The binder, a nanobody, covers a strand of a GLPGLI family protein from an uncultured Flavobacterium species, together with neighbouring loops. This surface mixes nonpolar side chains with charged groups and accessible backbone, and the nanobody meets it mainly through CDR2, with additions from CDR3 and the framework. All structures and effects described here are computed, not measured, and real binding may differ.

Target sequence: MKKHLIILFFSIYSFSQKSGEIFYHIKIENDTTIKNNSIKKILNSAVKGSDYLVFSLKFNDSISKFELLDFMEINESKDVEIALSWCNYINPIYMNSFLKKIFFFTENKYGMFKKNEFLVIKEYYNDWLIYNESKIINGFTCYKSEYTLKSINRKGKEVKRIVTAWFCPELPYSFGPNGYCGLPGLILELQDKNITYGVKKIEFKKNNIEIPESTKKIEFNEYENILKQRILNQKTKVEDKKQN

Starting nanobody: QVQLVESGGGLVQAGGSLRLSCAASGRTSSIDAVGWFRQAPGKEREIVGAIFLDNNPTYYADSVRGRVTISRDYAQNTVYLQMNSLKPEDTAVYYCAAQGKGRGGDFPSASGYDYWGQGTQVTVSS

Here is the predicted structure of the unmutated complex.
Amino acid sequence: MKKHLIILFFSIYSFSQKSGEIFYHIKIENDTTIKNNSIKKILNSAVKGSDYLVFSLKFNDSISKFELLDFMEINESKDVEIALSWCNYINPIYMNSFLKKIFFFTENKYGMFKKNEFLVIKEYYNDWLIYNESKIINGFTCYKSEYTLKSINRKGKEVKRIVTAWFCPELPYSFGPNGYCGLPGLILELQDKNITYGVKKIEFKKNNIEIPESTKKIEFNEYENILKQRILNQKTKVEDKKQN
Amino acid sequence: QVQLVESGGGLVQAGGSLRLSCAASGRTSSIDAVGWFRQAPGKEREIVGAIFLDNNPTYYADSVRGRVTISRDYAQNTVYLQMNSLKPEDTAVYYCAAQGKGRGGDFPSASGYDYWGQGTQVTVSS
């Protein structure tokens, strides 16, 4: 099946328009530290489903849109749905490099939100650490960088993990896959735990990208608090029904 | 179009600390990054580290990693190089340099920087 990819056969002038589209594929690797049999089955499905995932990042000099590329093969697989959940892909993600903000709509995928109930606003990633380690990706010299993500585990203790990204200074757009951004160049490869995003190809062409508008905007911290509260409320309702 | 002035150099004992400043003036909106370089007598100019002005990603050369920190004062349009645990090998003239737009791929190399300060001497005694 031919892809929807439009190869722009134009002069170097199209390249000077500072816009384009990057296609990412992902790989989810098995994680032998997982002991729970139910989770092992979910991960096995995610690994298989990830083989079919291609994401598109459309960009110009200030705005990008990251979204799942819709091929027929994607619409047919429960493994694909599990893979999307494993990488925490909910909805298209918009990035504004001038405002230093990331935007996405809520979705009814997990039953905690209605579709488009909120437009969630998240801050750009700051304070990446760059290394003078380089490699060639898709013909471009890319440099290694690391970002420290902090989270709270089940015991309430702060834990840290390292996200590794390879960014391309020759493509000076502060965007990347699945909302990762804040480097002085496009992220052509990113690894977060057992998930790796890699470039499939890059096309340079004009794009029309509009940041969505909504009357119900919330900050990412508030979104997380609402999510946490709605999960707790759901558990309480289930427990109350069992007691009755 | 961009002027850079270093300050804060001087004589310091081994194990000591020193903070260098790089004040930028002129068309500073046209720069993407500020780098710190040093040149010891008889040696080539080498990078110490850099900071990119959008979102503050930082880079440090392996020879100084863990001992130096680059930071910014937005209000004064100034970039700092904090150096700790100084060694006699750190003795050099230190330069700040600015990278114009479209030069991001050259950030570890002096050739990637378009504007240079006059330098400030740092001498670390044994």

Numbering is sequential along each chain, not by an antibody scheme. Every mutation is in the binder, and each mutant is made from and compared with the running best.

Q: What does T58N in CDR2 do?

A: Predicted binding is far weaker. T58 forms backbone hydrogen bonds with target W128 and I130, whereas the mutant cannot be placed reliably. Asparagine may be less suited to the extended shape this pairing needs.

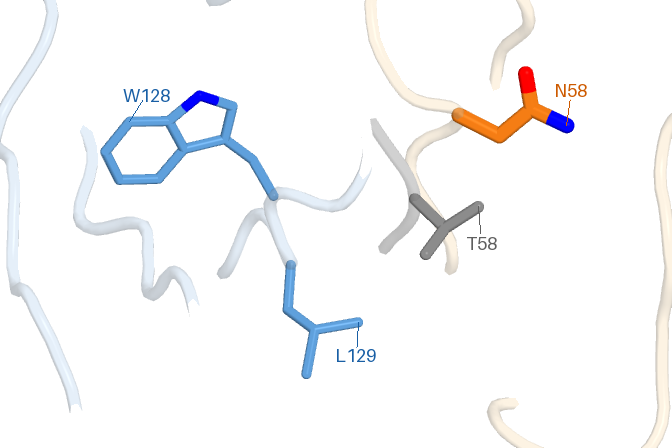
T58N near target W128 and L129, with the old side chain gray, the new one orange and target residues blue. Throughout, dashed lines are the polar contacts of just the one model drawn; the discussion ignores those that don't recur across predictions.

Q: How do N56R and Y59N in CDR2 fare with F107L in CDR3?

A: They are expected to reduce affinity sharply. N56 only grazes the target, but Y59 lies against target I130, Y131 and N132, and F107 against I130 and Y143. The mutant has no dependable binding geometry. Losing both aromatic rings is a plausible cause, though no mutation is isolated.

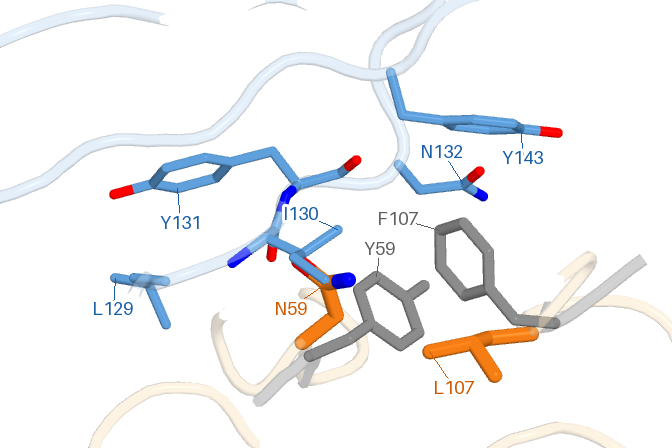
Y59N and F107L, overlaid on the earlier pose, near target I130, Y131, N132 and Y143.

Q: What follows from Q99L in CDR3?

A: Predicted binding is stronger, and this mutant becomes the running best. Neither glutamine nor leucine touches the target consistently, so direct contacts do not explain the gain.

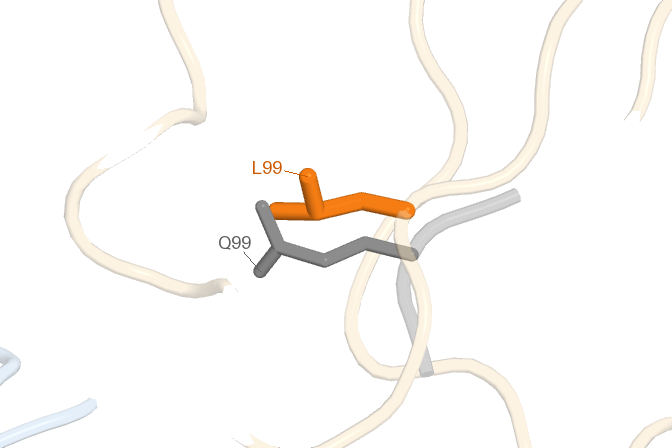
Q99L, with no target residue close enough to draw.

Q: What is the effect of P57Q in CDR2?

A: It is expected to hurt badly. Proline rests against target W128, I130 and P184, while glutamine keeps only P184. Binder N55 also loses its packing against target K100, N126 and G182, and new contacts from binder R65 and P108 apparently do not compensate. The rigid proline ring may both fill this nonpolar patch and shape the loop.

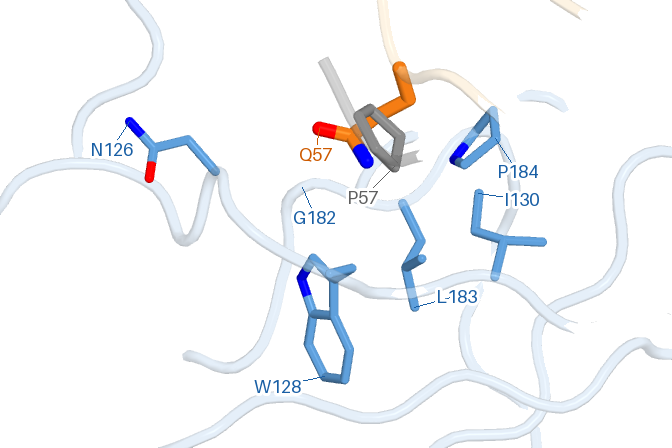
P57Q among target N126, W128, I130, G182, L183 and P184.

Q: How does D54G in CDR2 compare?

A: Predicted binding is about the same, and the mutation is not kept. Aspartate forms a salt bridge with target K100, which glycine scarcely reaches. The bridge may contribute little overall, as is common for charge pairs exposed to water.

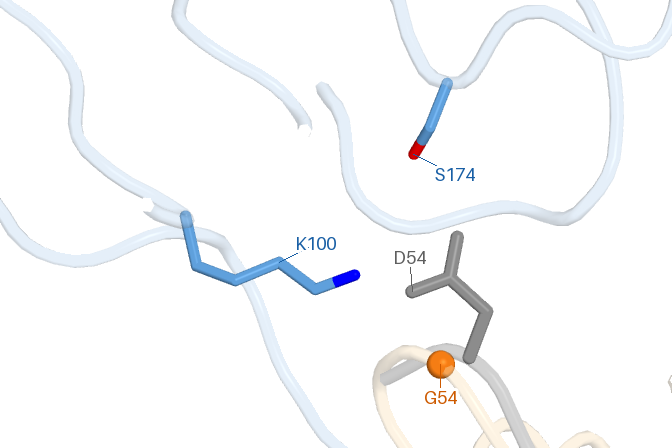
D54G beside target K100 and S174.

Q: What happens when D54F and N55W in CDR2 join P108R in CDR3?

A: Expected affinity falls steeply. Beforehand, D54 pairs with target K100, P108 touches target N132, and N55 nestles against target K100, N126 and G182 while hydrogen bonding to the backbone of Y125 and G182. The mutant's placement is uncertain. Tryptophan may be too large for the polar niche at 55, but the other mutations could share the blame.

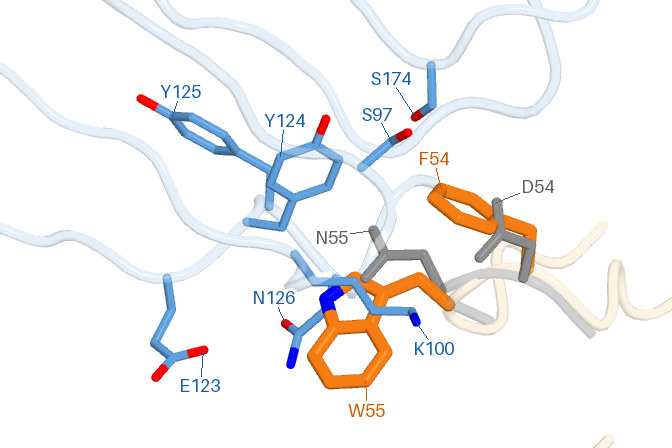
N55W and D54F near target K100, Y124, Y125 and N126.

Q: What does Y59K in CDR2 do?

A: It makes predicted binding much weaker. Tyrosine spreads across target I130, Y131 and N132, and no trustworthy complex emerges with lysine. A flexible, charged chain probably cannot replace that broad ring, a reading that also fits the earlier mutant containing Y59N.

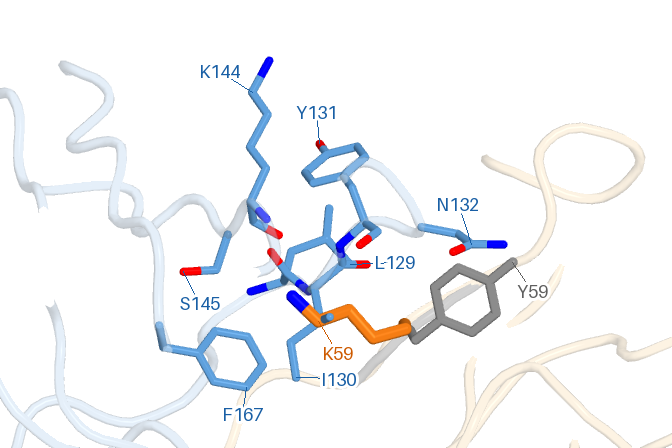
Y59K, overlaid on the earlier pose, near target I130, Y131 and N132.

Q: How does P57E in CDR2 fare?

A: It is expected to reduce affinity greatly. Proline's fit against target W128, I130 and P184 gives way to an unresolved binding mode. Glutamate removes the ring and would put a charge in a nonpolar patch, both likely costs.

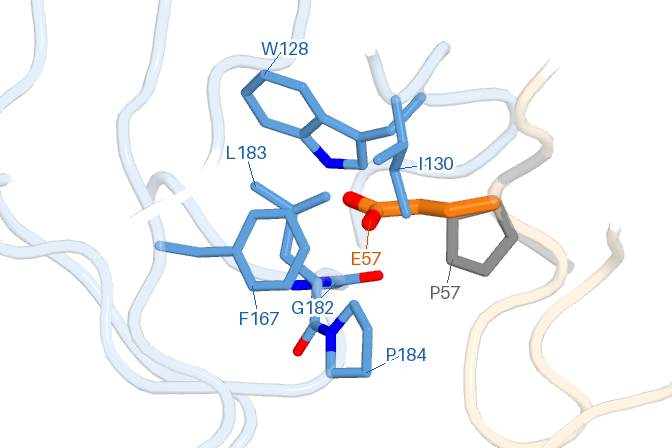
P57E, overlaid on the earlier pose, near target W128, I130, L183 and P184.

Q: What comes of G105P in CDR3?

A: Predicted binding is weaker. Glycine's backbone hydrogen bond to target Y143 is exchanged for contact with target P169 and E170. Binder P108 shifts from target N132 to Y143, while binder P57 and F107 pick up target L183 and P169, respectively. The added packing may be outweighed by proline's constraint on the loop.

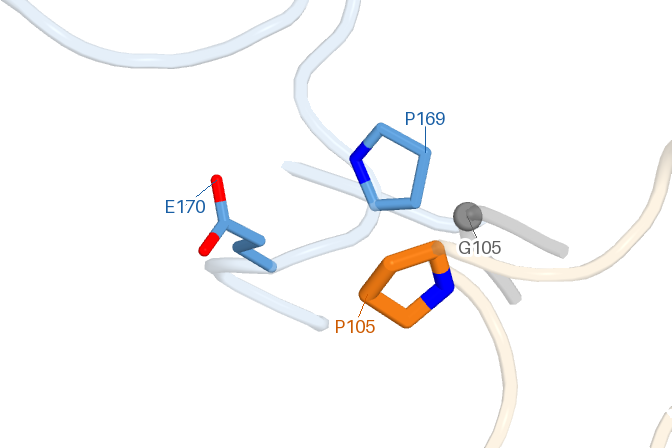
G105P beside target P169 and E170.

Q: What about D54W and N55Y in CDR2 with P108S in CDR3?

A: The combination is expected to hurt severely. It replaces the side chains facing target K100, N126, G182 and N132, and leaves no reliable fit. As with D54F and N55W, aromatic bulk may crowd the CDR2 turn, although the effect of P108S cannot be separated.

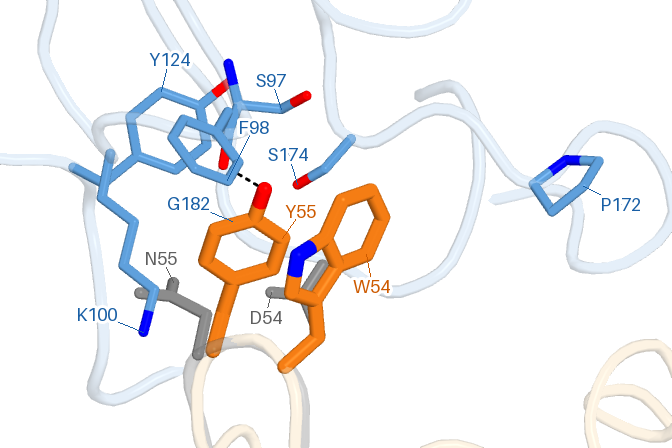
N55Y and D54W near target K100, Y124, S174 and G182.

Q: How do F52L, D54L and T58V, all in CDR2, act together?

A: Modelled binding is far weaker. L52 still meets target I130 and P184, but L54 trades the salt bridge to target K100 for contact with P184. V58 keeps the backbone bond to target I130 and loses that to W128, and binder N55 stops packing against target N126. Frayed strand pairing may contribute, but no single mutation can be blamed.

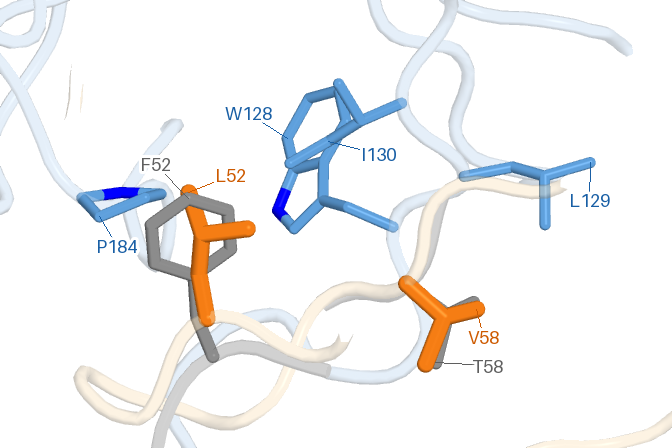
T58V and F52L with target W128, L129, I130 and P184.

Q: What is the result of T58K in CDR2?

A: It is expected to enhance affinity, and joins Q99L in the running best. Lysine preserves the backbone bonds to target W128 and I130 and adds a salt bridge to target D127. Nearby, binder P57 exchanges target W128 for L183. Unlike asparagine, lysine seems to tolerate the strand pairing while reaching a complementary charge.

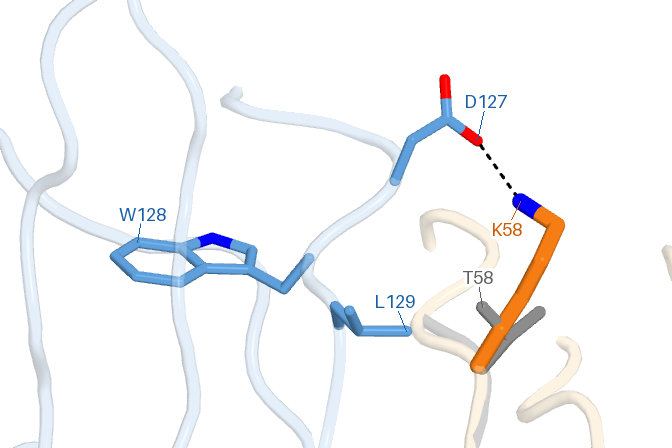
T58K beside target D127, W128 and L129.

Q: What does F52H in CDR2 do?

A: Predicted affinity drops sharply. Phenylalanine spans target I130 and P184, while histidine touches only P184. Binder N55 swaps its backbone bond with target D127 for bonds to Y125 and G182, and binder P57 loses target L183. A smaller, more polar ring appears to suit this greasy spot poorly.

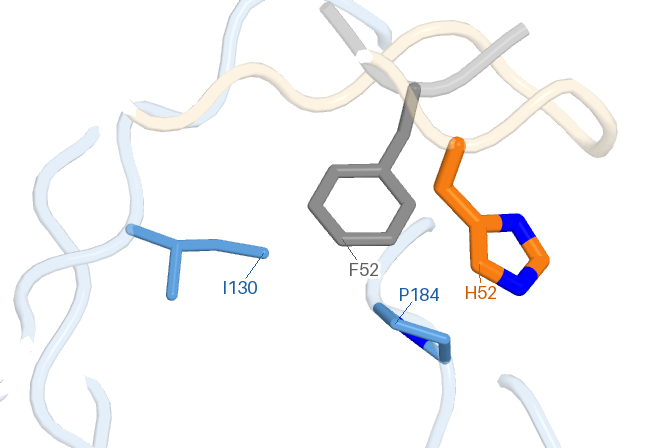
F52H next to target I130 and P184.

Q: How does F52A in CDR2 fare with G104L and P108Q in CDR3?

A: Much weaker binding is predicted. In the running best, F52 covers target I130 and P184, G104 brushes target P169, and P108 meets target N132. The mutant's position cannot be established. Losing the phenyl ring is a likely cause, given F52H, though the CDR3 mutations may matter too.

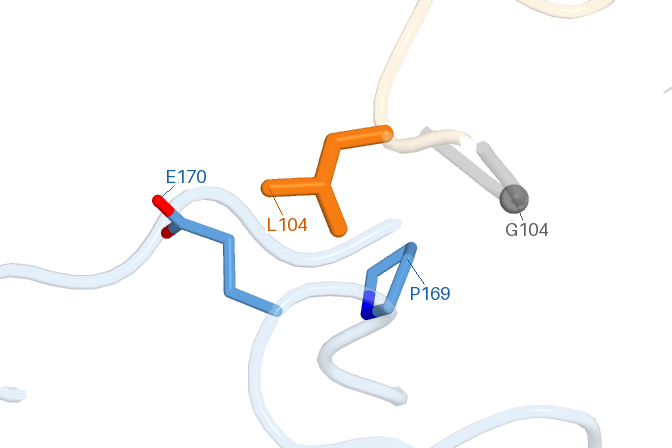
G104L, overlaid on the earlier pose, near target P169 and E170.

Q: What happens with G105V, P108L and D114A, all in CDR3?

A: Together they are expected to help, and all enter the running best. V105 gives up glycine's hydrogen bond to target Y143 and settles against target P169 and E170. L108 retains target N132 and adds Y143, while position 114 has no consistent contact before or after. Valine reaches the same residues as proline did in G105P, perhaps with less strain, but the gain cannot be assigned to any one mutation.

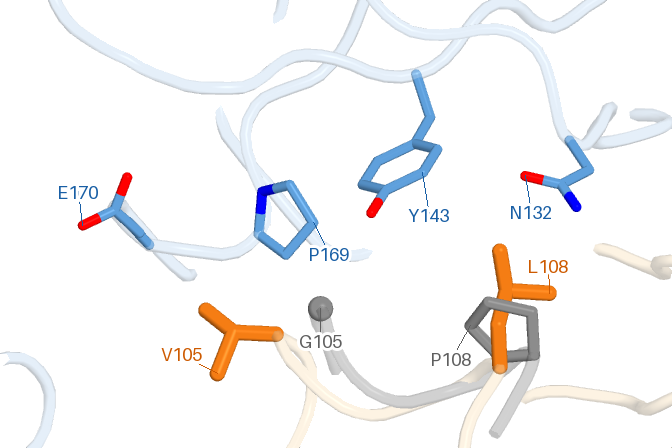
G105V and P108L with target N132, Y143, P169 and E170.

Q: What is the effect of P57I in CDR2?

A: A large loss of affinity is expected. Proline now sits against target I130, L183 and P184, and isoleucine yields no credible placement. Since polar, charged and nonpolar replacements all fare badly, proline's shape and backbone restraint probably matter more than hydrophobicity alone.

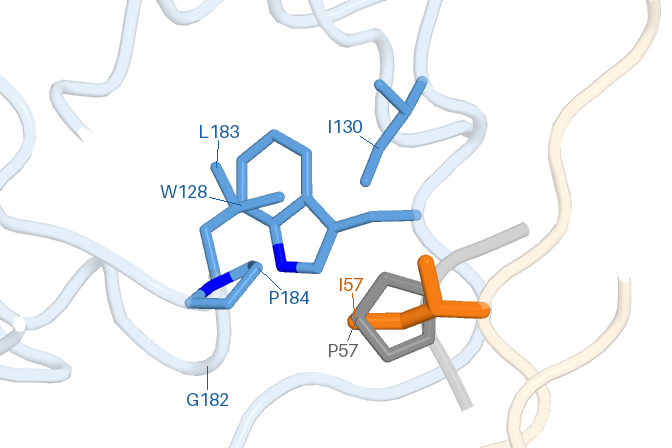
P57I among target W128, I130, G182, L183 and P184.

Q: How does N55G in CDR2 combine with G104A and L108F in CDR3?

A: Predicted binding is far weaker. G55 keeps the backbone bond to target D127 but loses asparagine's hydrogen bond to N126 and its fit against K100, N126 and G182. A104 only skims target P169 and P184, and F108 touches the same residues as leucine. This points to N55G as the main cost, without isolating it.

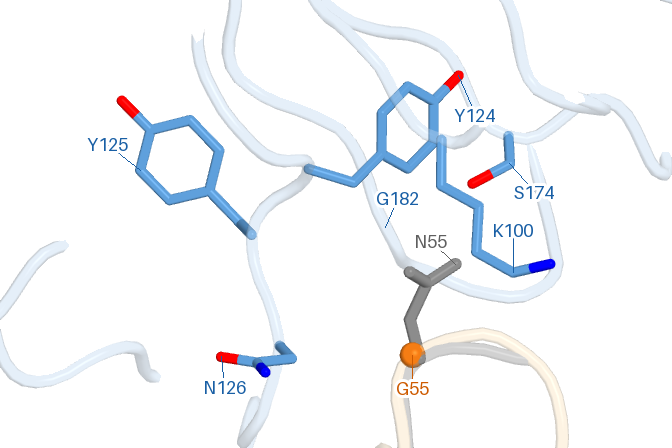
N55G near target K100, Y125, N126 and G182.

The best design overall carries T58K, Q99L, G105V, P108L and D114A. Its predicted binding is far stronger than that of the starting nanobody, and its interface is modelled with confidence.

Final nanobody: QVQLVESGGGLVQAGGSLRLSCAASGRTSSIDAVGWFRQAPGKEREIVGAIFLDNNPKYYADSVRGRVTISRDYAQNTVYLQMNSLKPEDTAVYYCAALGKGRGVDFLSASGYAYWGQGTQVTVSS

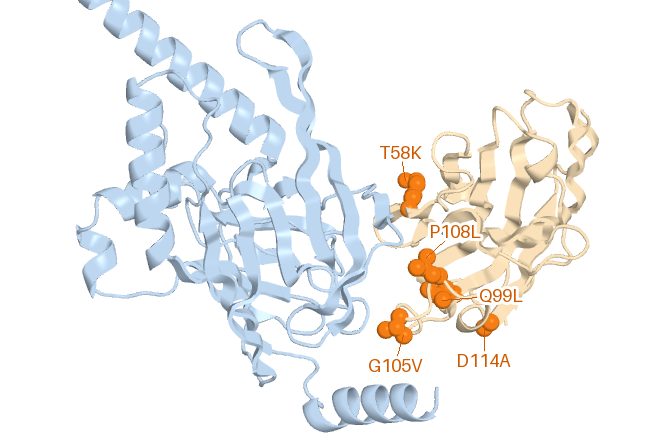
The final complex, with the target pale blue, the binder pale orange and side chains that differ from the start as orange spheres.

Against this target, the predictions favor a CDR2 that pairs its backbone with target W128 and I130, with lysine at binder position 58 to reach target D127. They favor binder F52 and P57 over the nonpolar patch at target I130 and P184, binder Y59 along target I130 to N132, and a compact, polar N55 beside target N126. The charge at binder position 54 appears dispensable.

In CDR3, the favored design keeps F107 against target I130 and Y143 and adds nonpolar V105 and L108 facing target P169, E170, N132 and Y143, a benefit seen only together with A114. Binder L99 is also favored, despite lacking steady contact. The predictions argue against replacing binder P57, removing the rings at 52 or 59 or using histidine at 52, and placing asparagine at 58 or proline at 105. On the less certain evidence of combined mutations, bulky aromatics at 54 and 55 and glycine at 55 are also best avoided.